# Fitting a helical minibinder to an HU family protein

This site poses a problem of mixed chemistry. Its isoleucines, leucine and phenylalanine offer nonpolar surface, but they lie among serines, threonines and exposed backbone, whose polar groups are costly to bury without a partner. The target is an HU family DNA-binding protein from Alphaproteobacteria, and the binder is a 79-residue helical miniprotein.

Target: MARKPASKTTKAKRAKPAAAKRPKATKVKKASASKRPLPTPSGVSDKDHLISIIQGGTGCGKGAAKQTLDSIVESITASLKKNQRVQLVGFGSFEVTRRPARKGRNPRTGEAIRVKASKGVRFKAGQTLKRSV

Starting binder: SSKEEKIKIYEEIAEGIENMLKNNPDLSKDTLFIRILIAQFIIIILRHFFPDDPRAKKLIERLRRILEELEEQLEKINH

Folding the sequences together gives this model.
């Protein structure tokens, strides 16, 4: 008793263009993502997209949005140059990290070398952001 | 001057957020979150680049009240 070979109703409604066209739906979509704009087929949000988000969120003109984005980037940079952490409630923080000098080895020759101390920048996501992804 | 122009831009942004809170109460969680981030960044900008400017100080207080209202709205959605 076949209960339905009809399993071949094959969800025609799934009719998804299925044709497997390529682009779109194949991108990696995070199921848990809160509503984040996915701005381009490459999956990369660029400066123009961020400007449009500021415009949409505030109602300001494009020039004002661009200047605000530039100032945001500038303020993060300036704060980190002063070794000040940038804290954004509900999002995360930016801070300078430090890597001490150490001994290493030239992977090509095996010779011991001295690796200089260096600085980096780290973004540490907050809990709210982590749970949204 | 460039300083006054920048502060005016940030004042217009703050006004835009206030108007949206008054005129469009159907706000999504993502929209509220974006506005909270923008307001926080503007406060950081004002404190860093205009620390002694009285207009900037007034705007910071305005933005703090905006943040309180945005956070209240976000809490209502999450309750």
């Amino acid at each position: 008793m076949a209960r339905k070979p009809a399993s071949k109703t094959t969800k025609a409604k799934r009719a998804k263009p299925a044709a497997a066209k390529r682009p779109k739906a194949t991108k990696v979509k995070k199921a848990s993502a809160s509503k984040r704009p996915l701005p381009t087929p490459s999956g990369v949000s660029d400066k123009d997209h961020l400007i449009s988000i500021i415009q949409g969120g505030t109602g300001c003109g494009k020039g004002a949005a661009k200047q605000t984005l530039d100032s945001i980037v500038e303020s993060i940079t300036a704060s980190l140059k002063k070794n000040q952490r940038v804290q954004l409630v509900g999002f995360g923080s930016f801070e300078v990290t430090r890597r001490p000098a150490r001994k290493g080895r030239n992977p090509r020759t095996g010779e011991a070398i001295r690796v200089k101390a260096s600085k980096g920048v780290r973004f540490k996501a907050g809990q709210t952001l982590k749970r949204s992804v | 001057s460039s300083k006054e122009e920048k502060i005016k831009i940030y004042e217009e942004i703050a006004e835009g957020i206030e108007n949206m809170l008054k005129n469009n109460p159907d706000l999504s969680k993502d929209t509220l979150f974006i506005r909270i981030l923008i307001a926080q960044f503007i406060i950081i900008i004002l404190r860093h680049f205009f620390p002694d400017d009285p207009r900037a100080k007034k705007l910071i207080e305005r933005l703090r009240r905006i943040l309180e209202e945005l956070e209240e709205q976000l809490e209502k959605i999450n309750h």

All structures and outcomes here come from computation, with none measured by experiment. Every mutation is in the binder, and each variant is built on and compared with the incumbent, the best design so far.

## The contact helices and the N-terminus

The first variant changes isoleucine 13 to asparagine and glutamine 40 to tyrosine. By the model's reckoning, it binds far more weakly than the starting design. Ile13, in helix 1, rests against target Thr58, Cys60 and Thr68, while Gln40, in helix 2, hydrogen-bonds to the backbone of target Val89. The variant cannot be placed reliably, and either a buried amide or a bulky ring could be responsible.

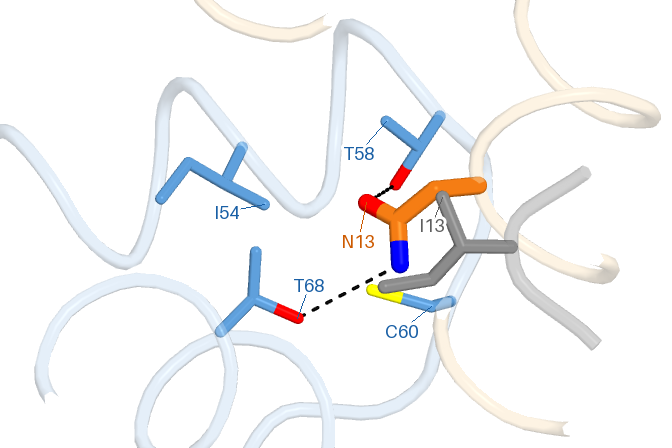
Isoleucine 13 to asparagine near target Thr58, Cys60 and Thr68, with the old side chain gray, the new one orange and target residues blue. Throughout, dashed lines are the polar contacts of just the one model drawn; the text counts only contacts that most of the models share.

If phenylalanine 41 to tryptophan and phenylalanine 49 to tyrosine were made, binding would probably be severely compromised. In helix 2, Phe41 meets target Ile72, Ile76 and Leu88, and Phe49 covers target Glu74, Ser75 and Ala78. No dependable complex emerges, perhaps because one site lacks room for a larger, more polar aromatic.

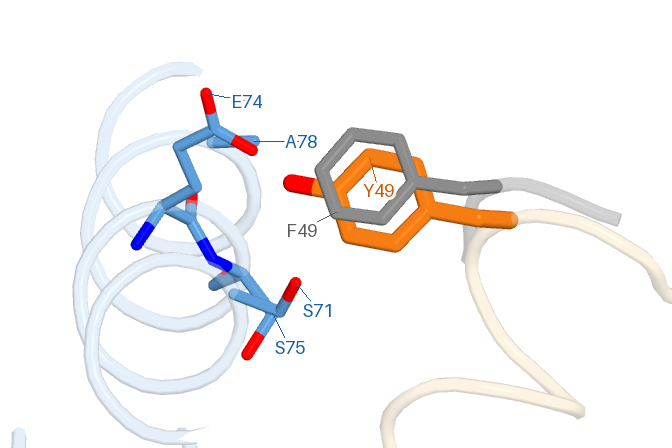
Phenylalanine 49 to tyrosine beside target Glu74, Ser75 and Ala78.

Serine 1 to proline with lysine 29 to glutamate seems, in the prediction, to enhance affinity. Pro1 touches target Gln67, whereas Ser1 has no lasting partner. Binder Lys6 also gains Gln67, and binder Leu37 gains target Leu88. Position 29 makes no persistent contact either way, though the charge reversal could act indirectly. Both mutations enter the incumbent.

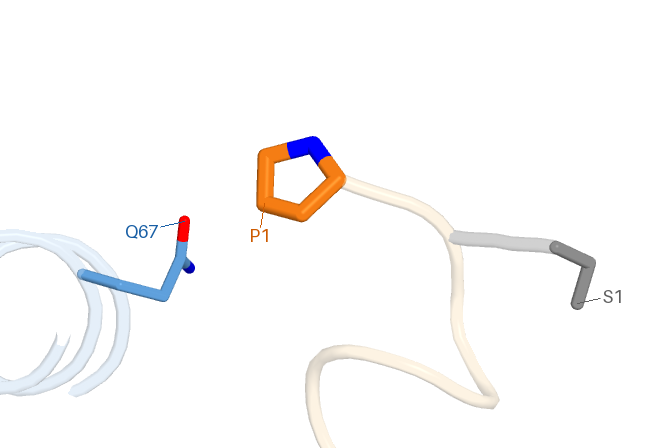
Serine 1 to proline near target Gln67, with the old binder laid onto the new pose.

## Hydrogen-bonding positions and the face of helix 1

With arginine 35 to glutamine and glutamine 40 to tryptophan, the variant is computed to bind much more weakly than the incumbent. Both original side chains hydrogen-bond to target backbone, Arg35 at Gly57 and Gln40 at Val89. The variant's placement is uncertain; glutamine may fall short of arginine's reach, and tryptophan may crowd the backbone.

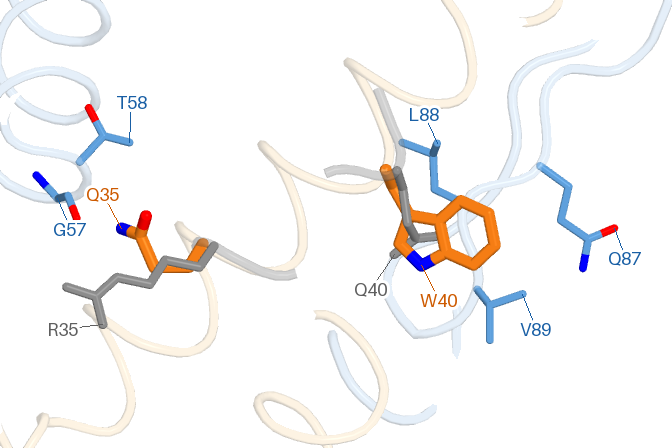
Arginine 35 to glutamine and glutamine 40 to tryptophan, with target Gly57, Thr58, Leu88 and Val89.

Changing isoleucine 17 to asparagine and histidine 79 to asparagine would probably impair binding badly. Ile17 lies against target Thr58, while the binder's terminal His79 has no regular partner. No clear binding mode remains, and losing nonpolar cover over Thr58 is the likelier cause.

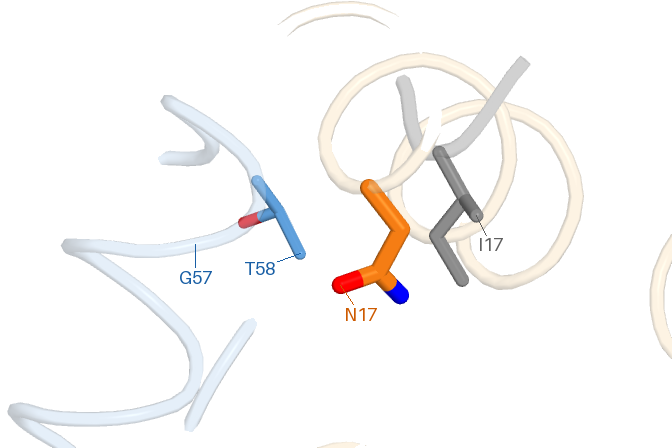
Isoleucine 17 to asparagine next to target Gly57 and Thr58.

Tyrosine 10 to aspartate with isoleucine 77 to phenylalanine appears to diminish modelled affinity sharply. Tyr10 hydrogen-bonds to target Ser71, while Ile77, in helix 3, has no consistent target contact. The variant finds no trustworthy position, possibly because aspartate is too short to replace the tyrosine.

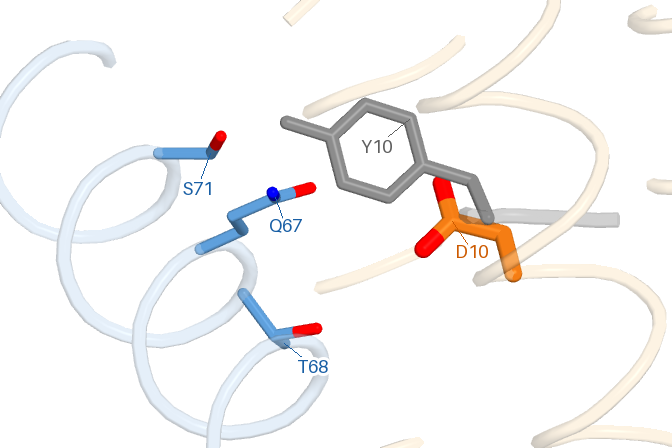
Tyrosine 10 to aspartate near target Gln67, Thr68 and Ser71.

The model rates proline 1 to leucine with tyrosine 10 to serine a far weaker binder. Leu1 keeps the contact with target Gln67, but Ser10 loses the bond to target Ser71, again suggesting that reach matters. Binder Lys6, Leu37 and His48 lose target Gln67, Leu88 and Lys82 respectively. New contacts with target Cys60 and Ser75 apparently do not compensate.

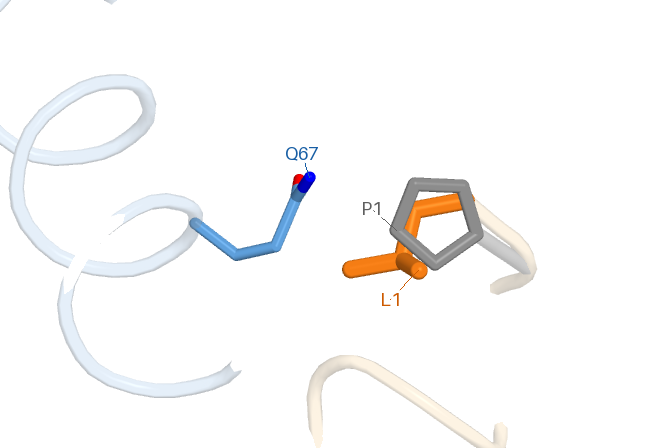
Proline 1 to leucine beside target Gln67.

If glycine 16 to alanine and glutamine 40 to arginine were introduced, binding would likely suffer greatly. Gly16 only grazes target Thr58, and Gln40 sits against target Leu88 and Val89. The complex is no longer well defined. Arginine's length and charge may not suit this spot, though position 40 never changes alone and the added methyl at 16 could also interfere.

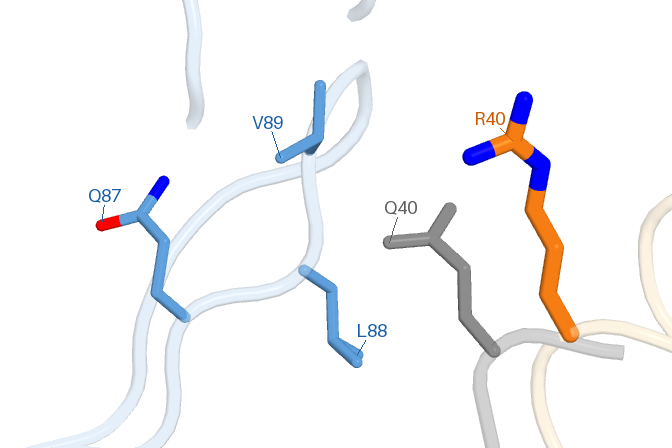
Glutamine 40 to arginine alongside target Gln87, Leu88 and Val89.

## The middle of helix 2 and neighboring helix 1

Isoleucine 38 to leucine with phenylalanine 41 to tyrosine seems to reduce predicted affinity steeply. Ile38 nestles against target Ile54 and Thr58, close to Phe41's nonpolar patch. The mutations look conservative, yet the variant has no credible docking position. Leucine's different branching may fit poorly, or tyrosine's hydroxyl may be buried without a partner.

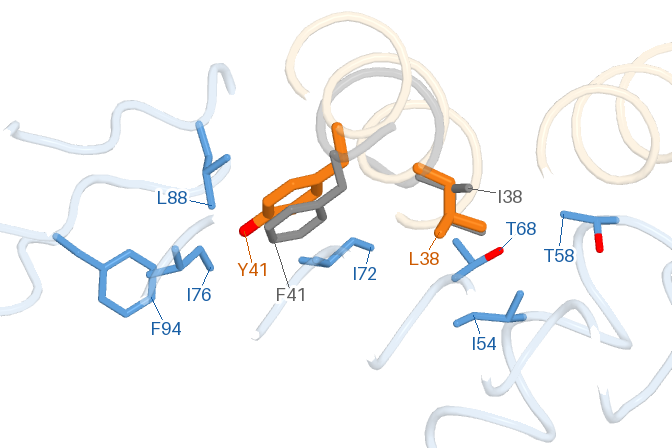
Isoleucine 38 to leucine and phenylalanine 41 to tyrosine among target Ile54, Thr58, Ile72, Ile76 and Leu88.

By the model's estimate, arginine 35 to glycine with phenylalanine 41 to isoleucine gives a much weaker binder. Glycine removes the side chain that bonds to target Gly57 and may loosen helix 2. Isoleucine is nonpolar but may not span target Ile72, Ile76 and Leu88. With no reliable complex, these effects cannot be separated.

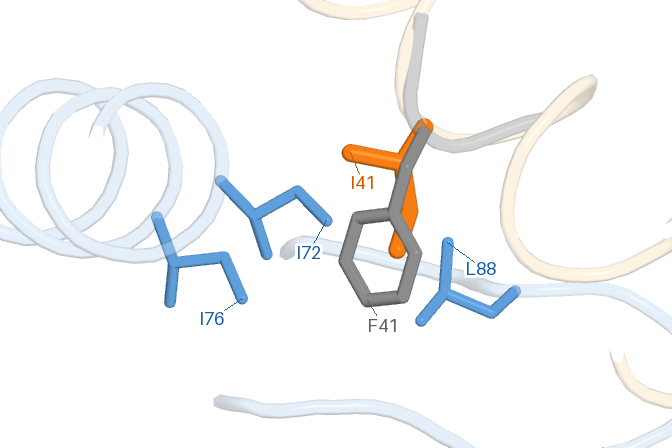
Phenylalanine 41 to isoleucine facing target Ile72, Ile76 and Leu88.

Were lysine 6 to threonine and asparagine 78 to tryptophan made, binding would probably be heavily compromised. Thr6 hydrogen-bonds to target Gln67, which Lys6 simply leans on, and Trp78 newly brushes target Arg131. Contacts also form with target Thr68, Thr128 and Leu88, but binder Leu37 loses Leu88 and binder Phe41 loses target Ile76. Those nonpolar losses may matter, although the contacts do not fully explain so large a drop.

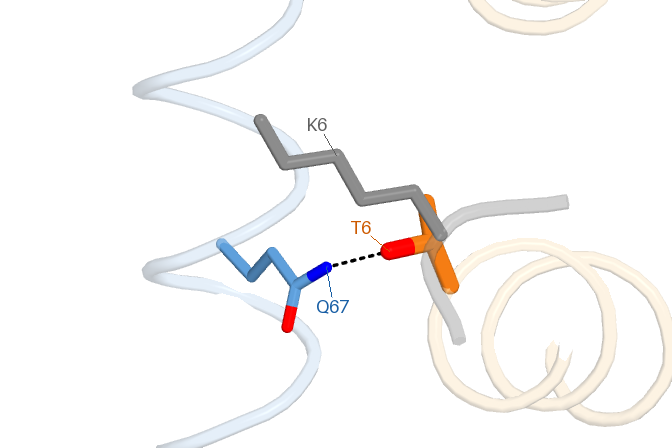
Lysine 6 to threonine next to target Gln67.

Isoleucine 17 to glutamate with isoleucine 38 to phenylalanine looks to cut computed affinity drastically. Both isoleucines adjoin target Thr58, and the variant cannot be positioned with confidence. A charge at 17 may be costly to bury, and a ring at 38 may not fit beside target Ile54.

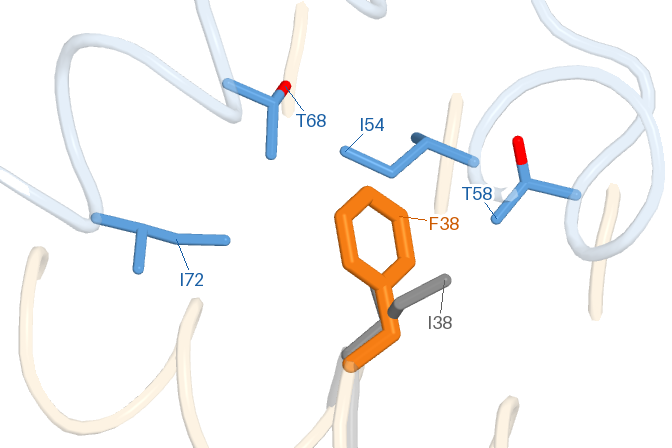
Isoleucine 38 to phenylalanine near target Ile54 and Thr58, with the variant laid onto the earlier design's pose.

Proline 1 to serine with isoleucine 17 to asparagine is reckoned by the model to bind far more weakly. Pro1 touches target Gln67 and Ile17 target Thr58, but the variant has no settled arrangement. Since the starting design docks with Ser1, suspicion falls mainly on Asn17.

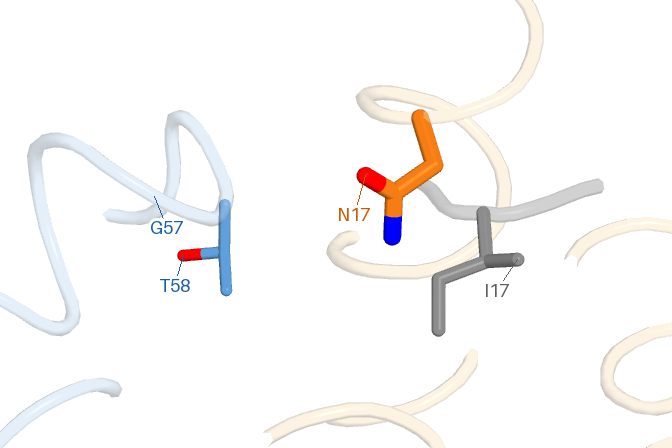
Isoleucine 17 to asparagine beside target Gly57 and Thr58.

## The two ends of helix 2

If histidine 48 to glutamine and phenylalanine 50 to methionine were made, binding would probably be about unchanged. His48 lies against target Ala78, Ser79 and Lys82, whereas Gln48 hydrogen-bonds to target Ser75 and Ser79. Position 50 stays out of regular contact. Binder Glu12 gains target Cys60 and the Gly61 backbone, while binder Lys6 and Leu37 lose target Gln67 and Leu88. The exchanges plausibly cancel, and the incumbent stays.

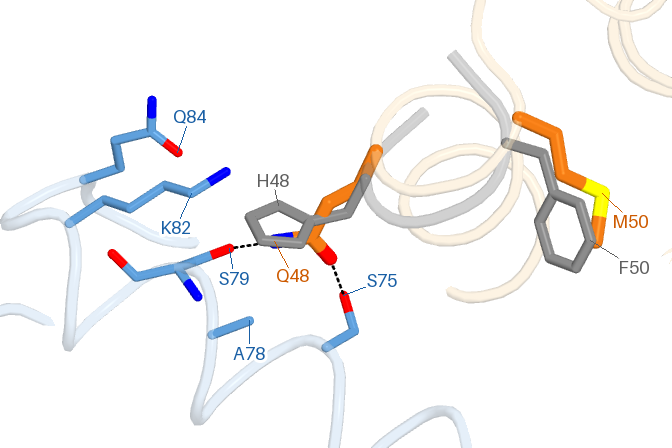
Histidine 48 to glutamine and phenylalanine 50 to methionine, with target Ser75, Ser79 and Lys82.

Aspartate 30 to threonine with leucine 37 to isoleucine seems to leave predicted affinity intact. Ile37 retains target Phe91 but gives up target Leu88, and Thr30 makes a faint new contact with target Lys35. Keeping a nonpolar group against Phe91 may suffice. Neither mutation is carried forward.

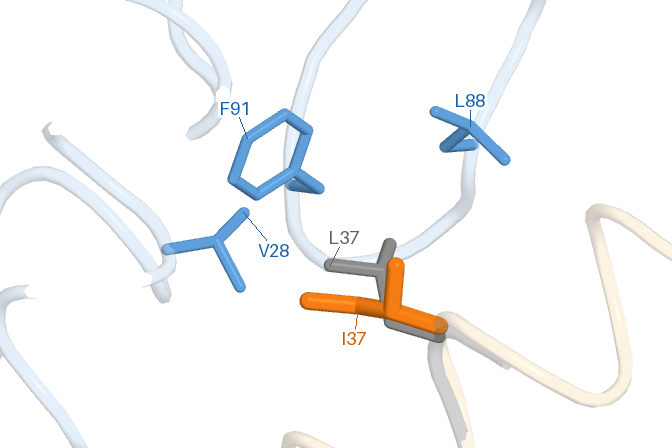
Leucine 37 to isoleucine near target Leu88 and Phe91.

By the model's reckoning, phenylalanine 33 to methionine with isoleucine 36 to methionine makes a stronger binder than the incumbent. Phe33 lies on target Gly90 and Phe91, whereas Met33 reaches target Thr128. Met36 skims target Val89, where Ile36 has no lasting contact. Flexible side chains may follow this edge better, though neither can be credited alone. Both mutations are kept.

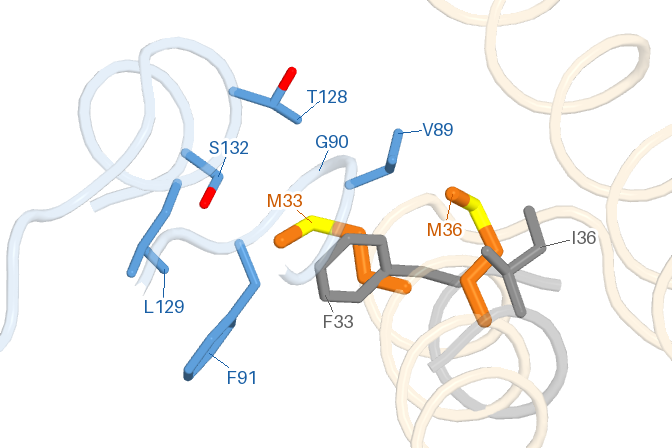
Phenylalanine 33 to methionine and isoleucine 36 to methionine, with target Val89, Gly90, Phe91 and Thr128.

## What this target asks of a binder

The best design carries Pro1, Glu29, Met33 and Met36. Its interface is confidently modelled, and it is predicted to bind far better than the start.

Final binder: PSKEEKIKIYEEIAEGIENMLKNNPDLSEDTLMIRMLIAQFIIIILRHFFPDDPRAKKLIERLRRILEELEEQLEKINH

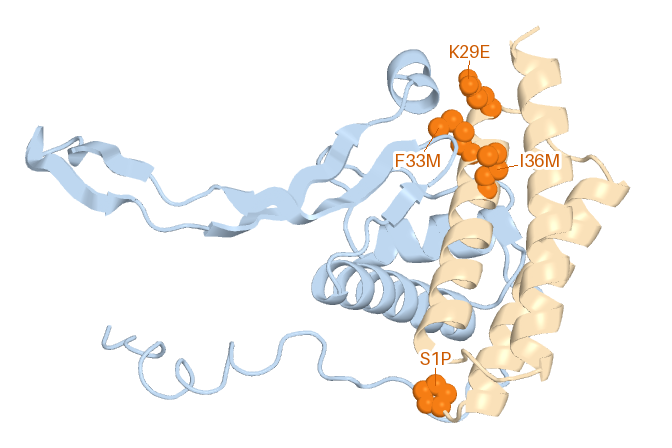
The final complex, with the target pale blue, the binder pale orange and side chains that differ from the start as orange spheres.

The predictions favor a closely fitted nonpolar center: binder Ile13, Ile17 and Ile38 around target Thr58, and binder Phe41 against target Ile72, Ile76 and Leu88. They also favor keeping binder Tyr10, Arg35 and Gln40, polar side chains that reach target Ser71 and the backbone of Gly57 and Val89. Because mutations come in pairs, these individual preferences remain inferences.

The margins appear more adaptable. Binder position 37 accepts leucine or isoleucine, 48 accepts histidine or glutamine, and the methionine pair at 33 and 36 is favored. The predictions discourage polar or charged groups at 13 and 17, reshaped side chains at 38 and 41, short ones at 10 and 35, and bulky ones at 40.